User: What chemical problem does this site on the CdiI immunity protein domain-containing protein from Mycobacteriaceae pose?

Advisor: Its helices present nonpolar side chains among charged ones, bordered by polar loops. A binder must cover the oily surface without burying charges or hydrogen-bonding groups that lack partners. Every structure and outcome here is computed, not measured.

User: These are the sequences.

Target: MASTYRETINHEELEIVAWGFLRSEFTSQIYSDWPIDRRVDAYLLHYGPTRLLNDGSAYNALIDCIMANIGPALRNEPGSAPEG

Starting minibinder: SEIIEDLISFFASALREKGPETRENLRDIFDYFIGTGDFESAERVIYYLLKEGGRDAAEEVEEILEELIEEDPANREAILELLEMVREWVAENQ

Folding the sequences together gives this model.
Amino acid sequence: MASTYRETINHEELEIVAWGFLRSEFTSQIYSDWPIDRRVDAYLLHYGPTRLLNDGSAYNALIDCIMANIGPALRNEPGSAPEG
Amino acid sequence: SEIIEDLISFFASALREKGPETRENLRDIFDYFIGTGDFESAERVIYYLLKEGGRDAAEEVEEILEELIEEDPANREAILELLEMVREWVAENQ
């Protein structure tokens, strides 16, 4: 039944998307003039899932998930790597 | 590295846009960098926060560093140097 296959995005999927964004080129300083929402929109358009662009509740949860994982992302980067 | 610098710049932008909910993340970052002795990364975080978030960011950083001095006396001198950097910026950016 087609209506029974509507998937609600869950927290695990949001976390995967959030980490994909945090590892993407859209955190680069070349986008420093872009607000966070514009960067996330570009990420979703380029890498998906694009259904998040049309689901405001899931989109806001994604933003929250991105914000919650900035610290972990910074801690996981090797800041002392000699080959930058 | 470039990846670390990009993430720090993004974090500073996010702090400016989303406000006080990122304070806990900022505090956690300073706890980590100062606690592991990576004062260069702590300085880079401050640099981008001041550049992107201005006086509001400077006031938050100042409060966090003042709390850390009380909680981490082993790193007091390094924290004071970071705090002096912020206070000098505030004095110059009236």
């Amino acid at each position: 039944m087609a209506s029974t296959y509507r998937e609600t995005i869950n927290h695990e999927e949001l976390e995967i998307v959030a980490w994909g964004f945090l590892r993407s080129e859209f955190t680069s300083q070349i986008y420093s003039d872009w607000p966070i929402d514009r960067r996330v929109d570009a990420y979703l358009l380029h890498y998906g899932p694009t259904r998040l662009l049309n689901d405001g509740s899931a989109y806001n949860a994604l933003i929250d998930c991105i914000m919650a994982n900035i610290g972990p992302a910074l801690r996981n980067e090797p800041g002392s790597a000699p080959e930058g | 590295s470039e990846i670390i610098e990009d993430l720090i710049s993004f974090f500073a932008s996010a702090l400016r846009e989303k406000g006080p909910e990122t304070r806990e993340n900022l505090r956690d970052i300073f706890d980590y960098f100062i606690g592991t002795g990576d004062f260069e990364s702590a300085e880079r975080v401050i640099y981008y926060l001041l550049k992107e978030g201005g006086r509001d960011a400077a006031e938050e950083v100042e409060e966090i560093l003042e709390e850390l001095i009380e909680e981490d006396p082993a790193n007091r001198e390094a924290i004071l140097e970071l705090l002096e950097m912020v206070r000098e910026w505030v004095a110059e950016n009236q």

Each candidate alters the best design so far and is compared with it. What does S13D do in the binder's first helix?

Advisor: S13 only grazes target S32 and R39. The substitution is predicted to be deleterious, leaving no reliable pose. Aspartate might seem a partner for R39, but stripping water from its charge may cost too much.

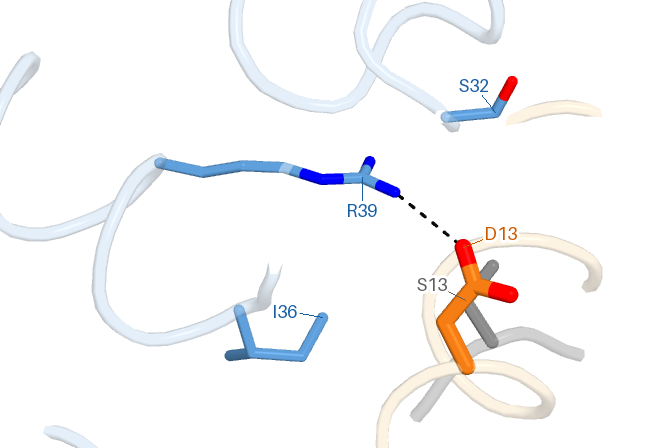
S13D beside target S32, I36 and R39, with the old side chain gray, the new orange and the target blue. Dashes in these pictures mark polar contacts in a single prediction; some don't hold up in repeat predictions, and the text doesn't count them.

User: What about F10N/E17K?

Advisor: Binder F10 nestles among target F21, L22, T27, I36, R39, I66 and I70. E17 touches target P35 and I36, hydrogen-bonding to the I36 backbone. Predicted affinity decreases, and the pose becomes uncertain. Losing the ring or reversing the charge could each be responsible.

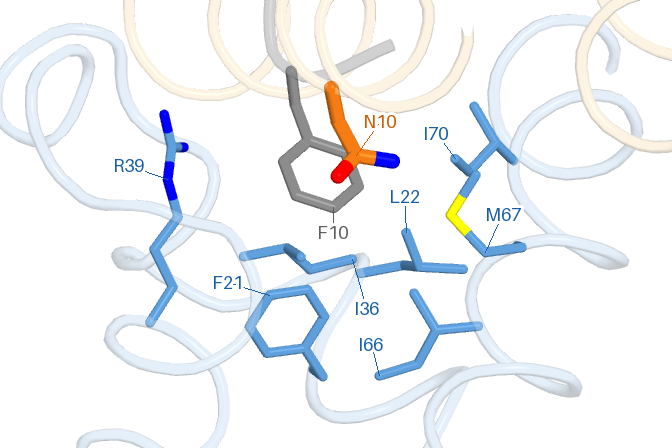
F10N overlaid on the earlier pose, near target F21, L22, I66 and I70.

User: And S9D/E17A?

Advisor: Binder S9 rests against target Q29, while E17 holds that backbone hydrogen bond. This candidate ranks lower, with no dependable placement. Alanine cannot make the bond, though the added aspartate may also matter.

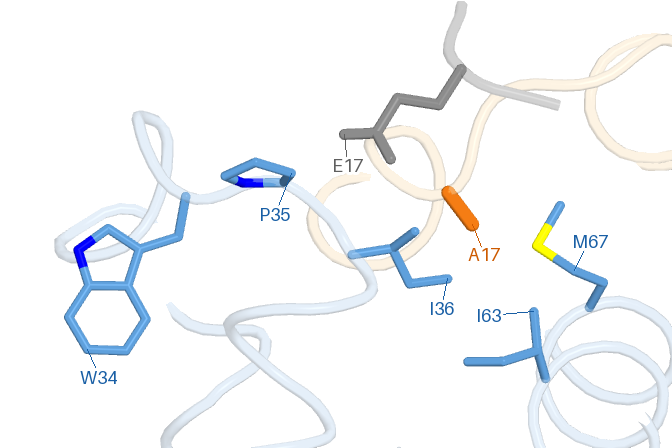
E17A overlaid on the earlier pose, near target P35 and I36.

User: How does L7H/F10L fare?

Advisor: Binder L7 meets target T27, A73 and L74, next to the pocket holding F10. The pair is less likely to bind, by the model, and finds no clear pose. Histidine adds polarity and leucine fills less space, so either could loosen the fit.

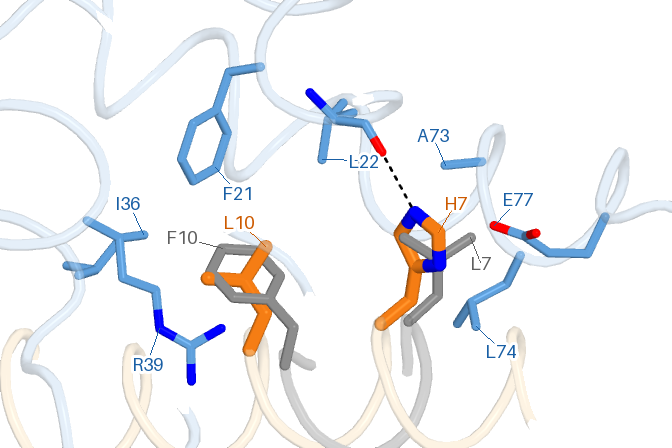
L7H/F10L among target F21, L22, A73 and L74.

User: What happens with L7V/I29V?

Advisor: Like L7, I29 in the binder's second helix touches target L74; it also meets G71. The substitutions are predicted to diminish binding, and the placement is unreliable. Shortening both side chains plausibly leaves gaps around L74.

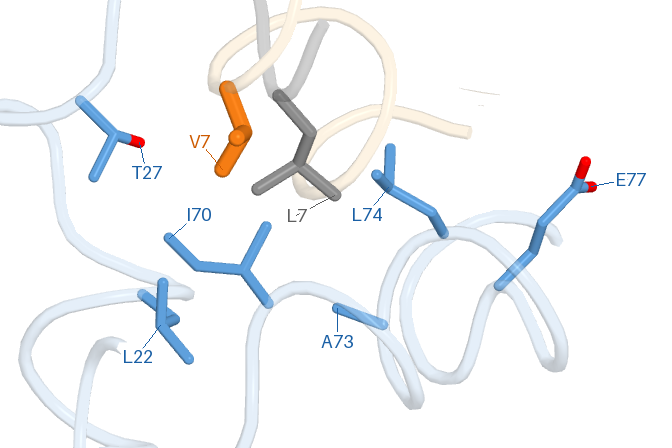
L7V near target T27, A73 and L74.

User: And F11I?

Advisor: Binder F11 leans on target I70. The change is predicted to be neutral and is not kept. Isoleucine still reaches I70, although binder F10 loses target T27, suggesting that a ring is optional at position 11.

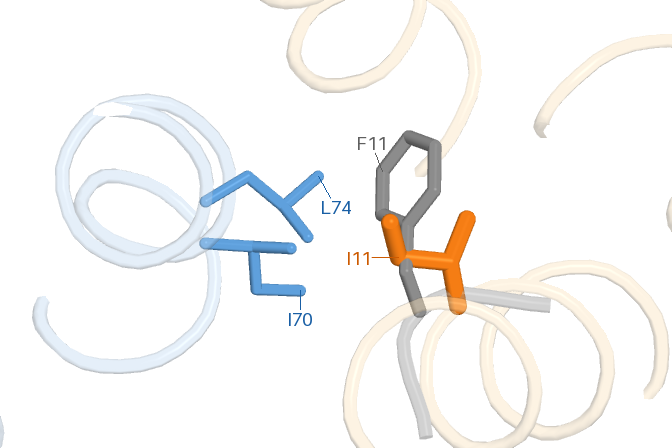
F11I beside target I70 and L74.

User: What does K18E do?

Advisor: K18, in a binder loop, brushes target I36, D37, I63 and M67. The candidate ranks about level, so the starting design stands. Glutamate finds no lasting partner, and binder T22 loses target M67. Neither charge seems to contribute much here.

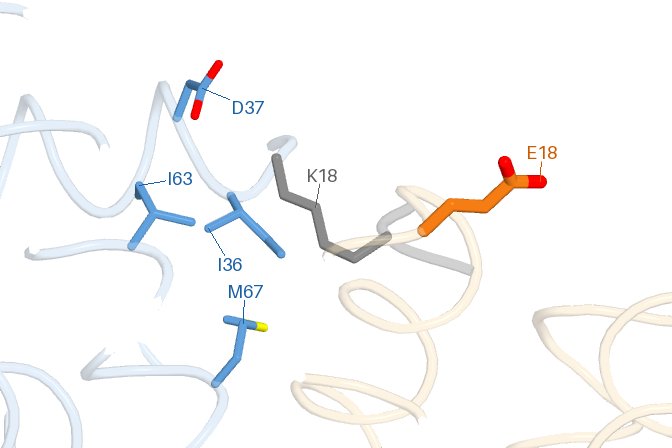
K18E near target I36, D37, I63 and M67.

User: How about I3R/K18Y?

Advisor: Binder I3 lies against target E77, and K18 has only those glancing contacts. Predicted affinity increases, making this the best design so far. R3 retains E77, Y18 settles against target I36, I63 and M67, and binder S13 gains I36. A ring probably suits that oily patch better than either charge, but arginine may share the credit.

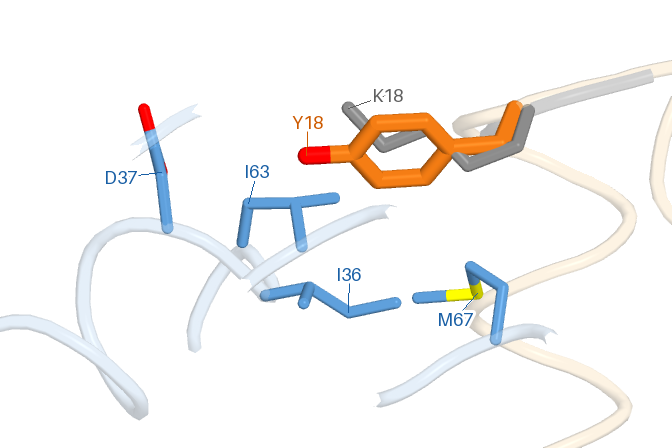
K18Y near target I36, D37, I63 and M67.

User: What follows from N25Y/Y48T?

Advisor: Binder N25 hydrogen-bonds to the backbone of target M67, and Y48, in the third helix, to target Q29. Predicted affinity is essentially unchanged, and neither substitution stays. Y25 covers target M67 and A68, but both bonds disappear and binder I4 loses target E77. Gains and losses may cancel.

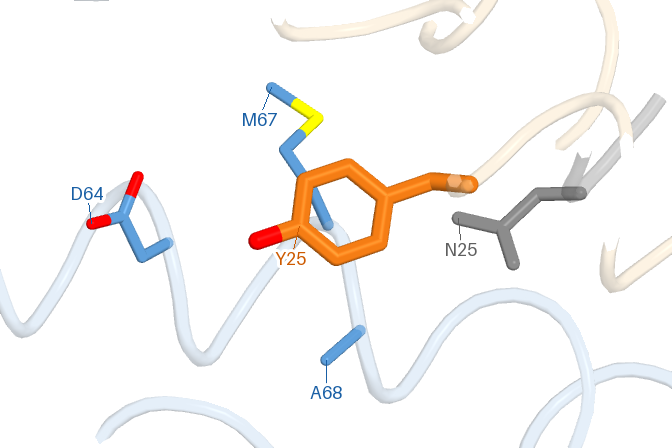
N25Y beside target D64, M67 and A68.

User: And E5W/F10D?

Advisor: Binder E5 skims target Q29, while F10 occupies its pocket. This candidate is far less likely to bind, by the model, and lacks a trustworthy pose. Burying aspartate among nonpolar residues is the likeliest cause, though tryptophan's effect is not isolated.

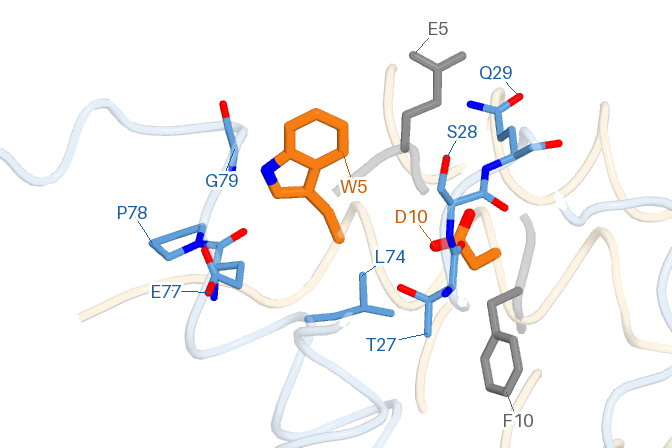
E5W/F10D overlaid on the earlier pose, with target T27, S28, Q29 and L74.

User: What about T36V/D38N?

Advisor: Neither binder T36, in the second helix, nor D38, in the following loop, holds a lasting target contact. The pair is predicted to boost binding greatly and becomes the best design so far. N38 hydrogen-bonds to the backbone of target S80, V36 makes no stable contact, and binder S13 loses target I36. An amide can donate to a backbone carbonyl where aspartate cannot, but the contacts hardly explain so large a gain.

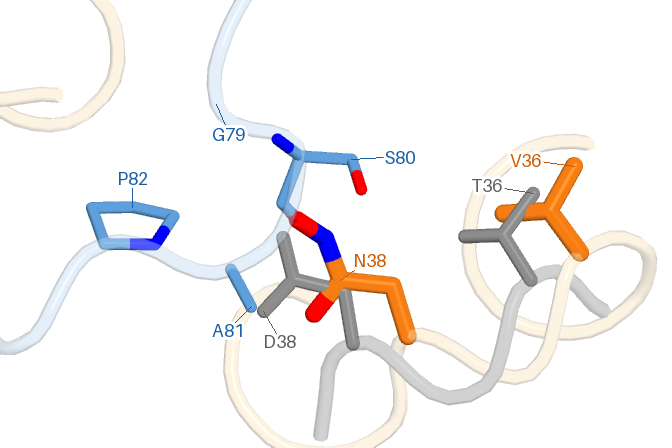
T36V/D38N beside target G79, S80, A81 and P82.

User: How does Y32F compare?

Advisor: Binder Y32 lies along target R75. The substitution is predicted to be neutral, so tyrosine stays. Phenylalanine touches R75 and S80, implying that the hydroxyl is dispensable.

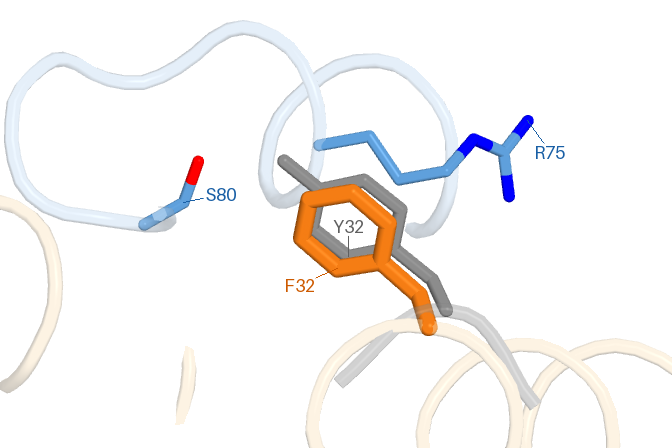
Y32F beside target R75 and S80.

User: And R3Y/R44Y?

Advisor: Binder R3 now hydrogen-bonds to target T27 and the L22 backbone, besides touching E77; R44 has no persistent target partner. The candidate ranks lower. Y3 keeps L22 and E77 but loses the T27 bond, and binder D6 loses its bond to the target Q29 backbone. Binder I4, L7 and I8 gain contacts, apparently too little to compensate. Removing positive charge near E77 may also hurt.

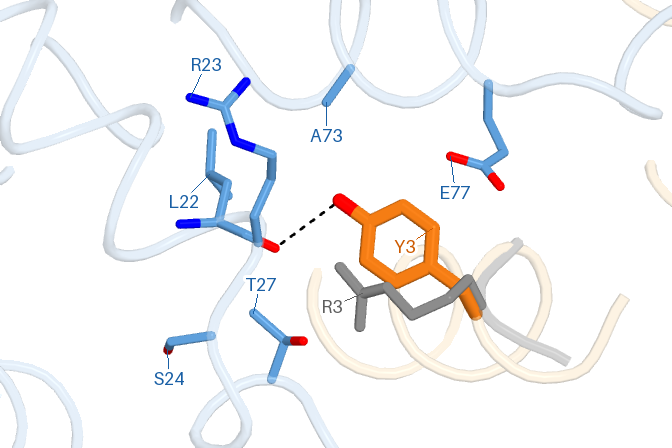
R3Y near target L22, T27 and E77.

User: What does S41R/R44K do?

Advisor: Both sit in the binder's third helix without sustained target contact. Predicted affinity decreases. R41 bonds to the backbone of target E77, K44 stays unengaged, and binder Y48 loses its bond to target Q29. That may be a poor trade, though the cause is unclear.

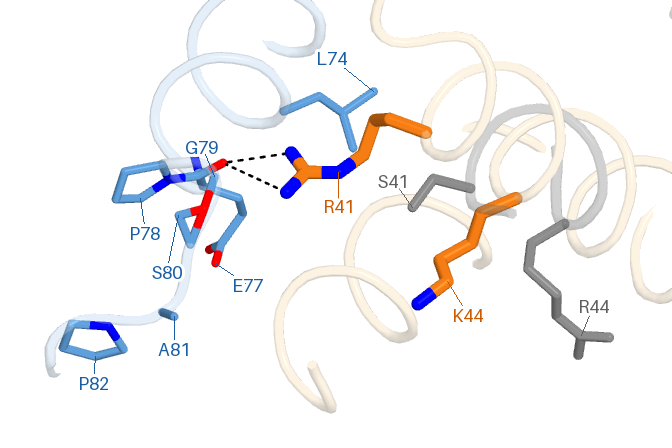
S41R/R44K near target E77, P78 and G79.

User: And I4L/N38M?

Advisor: Binder I4 touches target E77, and N38 bonds to the target S80 backbone. The pair is predicted to be deleterious. L4 keeps E77, while M38 touches S80 without the hydrogen bond. That loss is a plausible cause, though leucine may contribute.

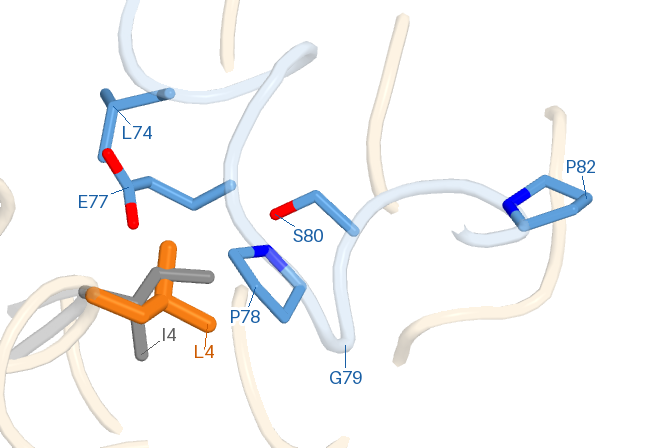
I4L near target L74, E77 and G79.

User: What happens with L7F?

Advisor: Binder L7 currently meets target A73, L74 and E77. The substitution is predicted to be beneficial and joins the best design so far. F7 additionally reaches target L22, T27 and I70, and binder R3 forms a salt bridge with E77. Binder F10 gives up target L22 and I36, and D6 its Q29 backbone bond. The larger nonpolar side chain probably fills space that leucine leaves open.

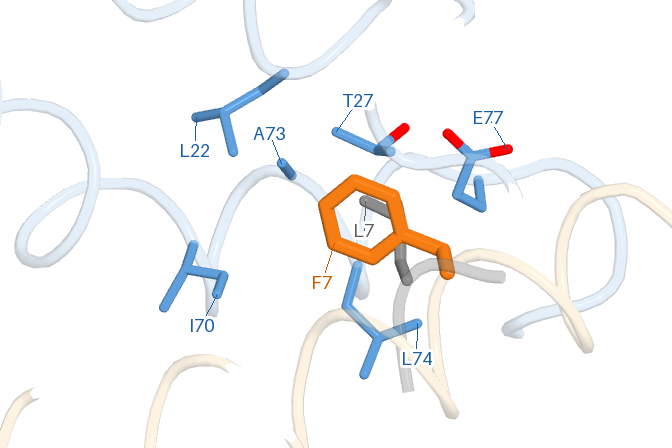
L7F among target L22, T27, I70, A73, L74 and E77.

User: And F10A/Y32F?

Advisor: Binder F10 now contacts target F21, T27, R39 and I70, while Y32 meets R75 and S80. The candidate ranks far lower, with no credible pose. Since Y32F alone is predicted to be neutral in an earlier design, the cavity left by alanine is the likely cause.

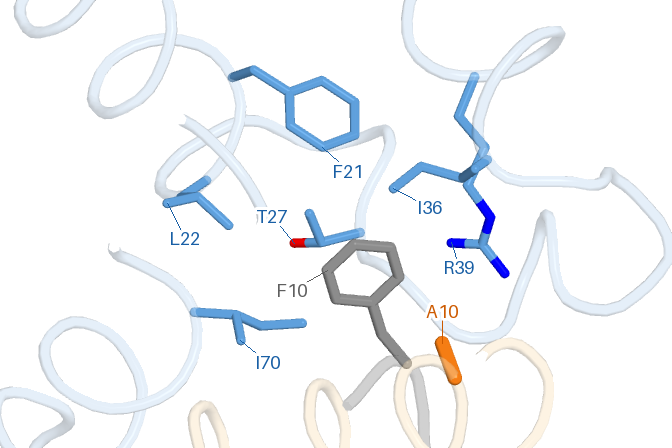
F10A overlaid on the earlier pose, near target F21, T27, R39 and I70.

User: Which design is best overall?

Advisor: The one carrying I3R/L7F/K18Y/T36V/D38N. It ranks far higher than the start, with a confidently predicted interface.

Final sequence: SERIEDFISFFASALREYGPETRENLRDIFDYFIGVGNFESAERVIYYLLKEGGRDAAEEVEEILEELIEEDPANREAILELLEMVREWVAENQ

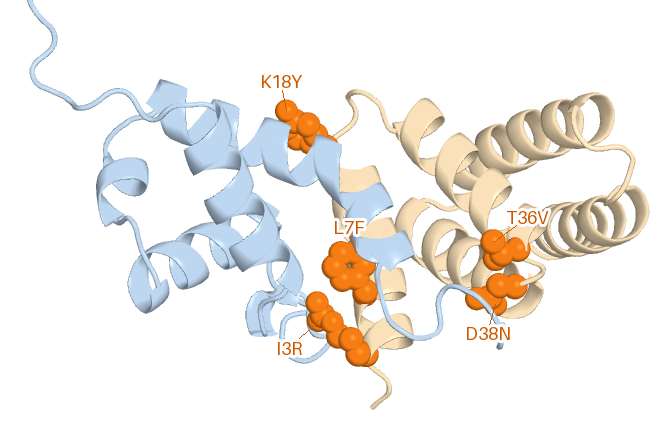
The final complex, with the target pale blue, the binder pale orange and side chains changed from the start as orange spheres.

User: What does this target want from a binder?

Advisor: The predictions favor a nonpolar center, with binder F7 and F10 against target F21, L22, I70 and L74. Binder I29 adds cover over L74, and Y18 over target I63 and M67. Position 11 accepts isoleucine or phenylalanine, and position 32 tyrosine or phenylalanine.

At the rim, they favor polar side chains with specific partners: binder R3 with target T27 and E77, E17 with the I36 backbone, and N38 with the G79 and S80 backbone. N38 arrives together with V36, which finally touches target P82, so their contributions remain entangled.

The predictions disfavor aspartate at binder position 13. They also argue against shrinking or adding polarity at 7 and 10, and against sacrificing the rim's hydrogen bonds, though that evidence comes from paired substitutions.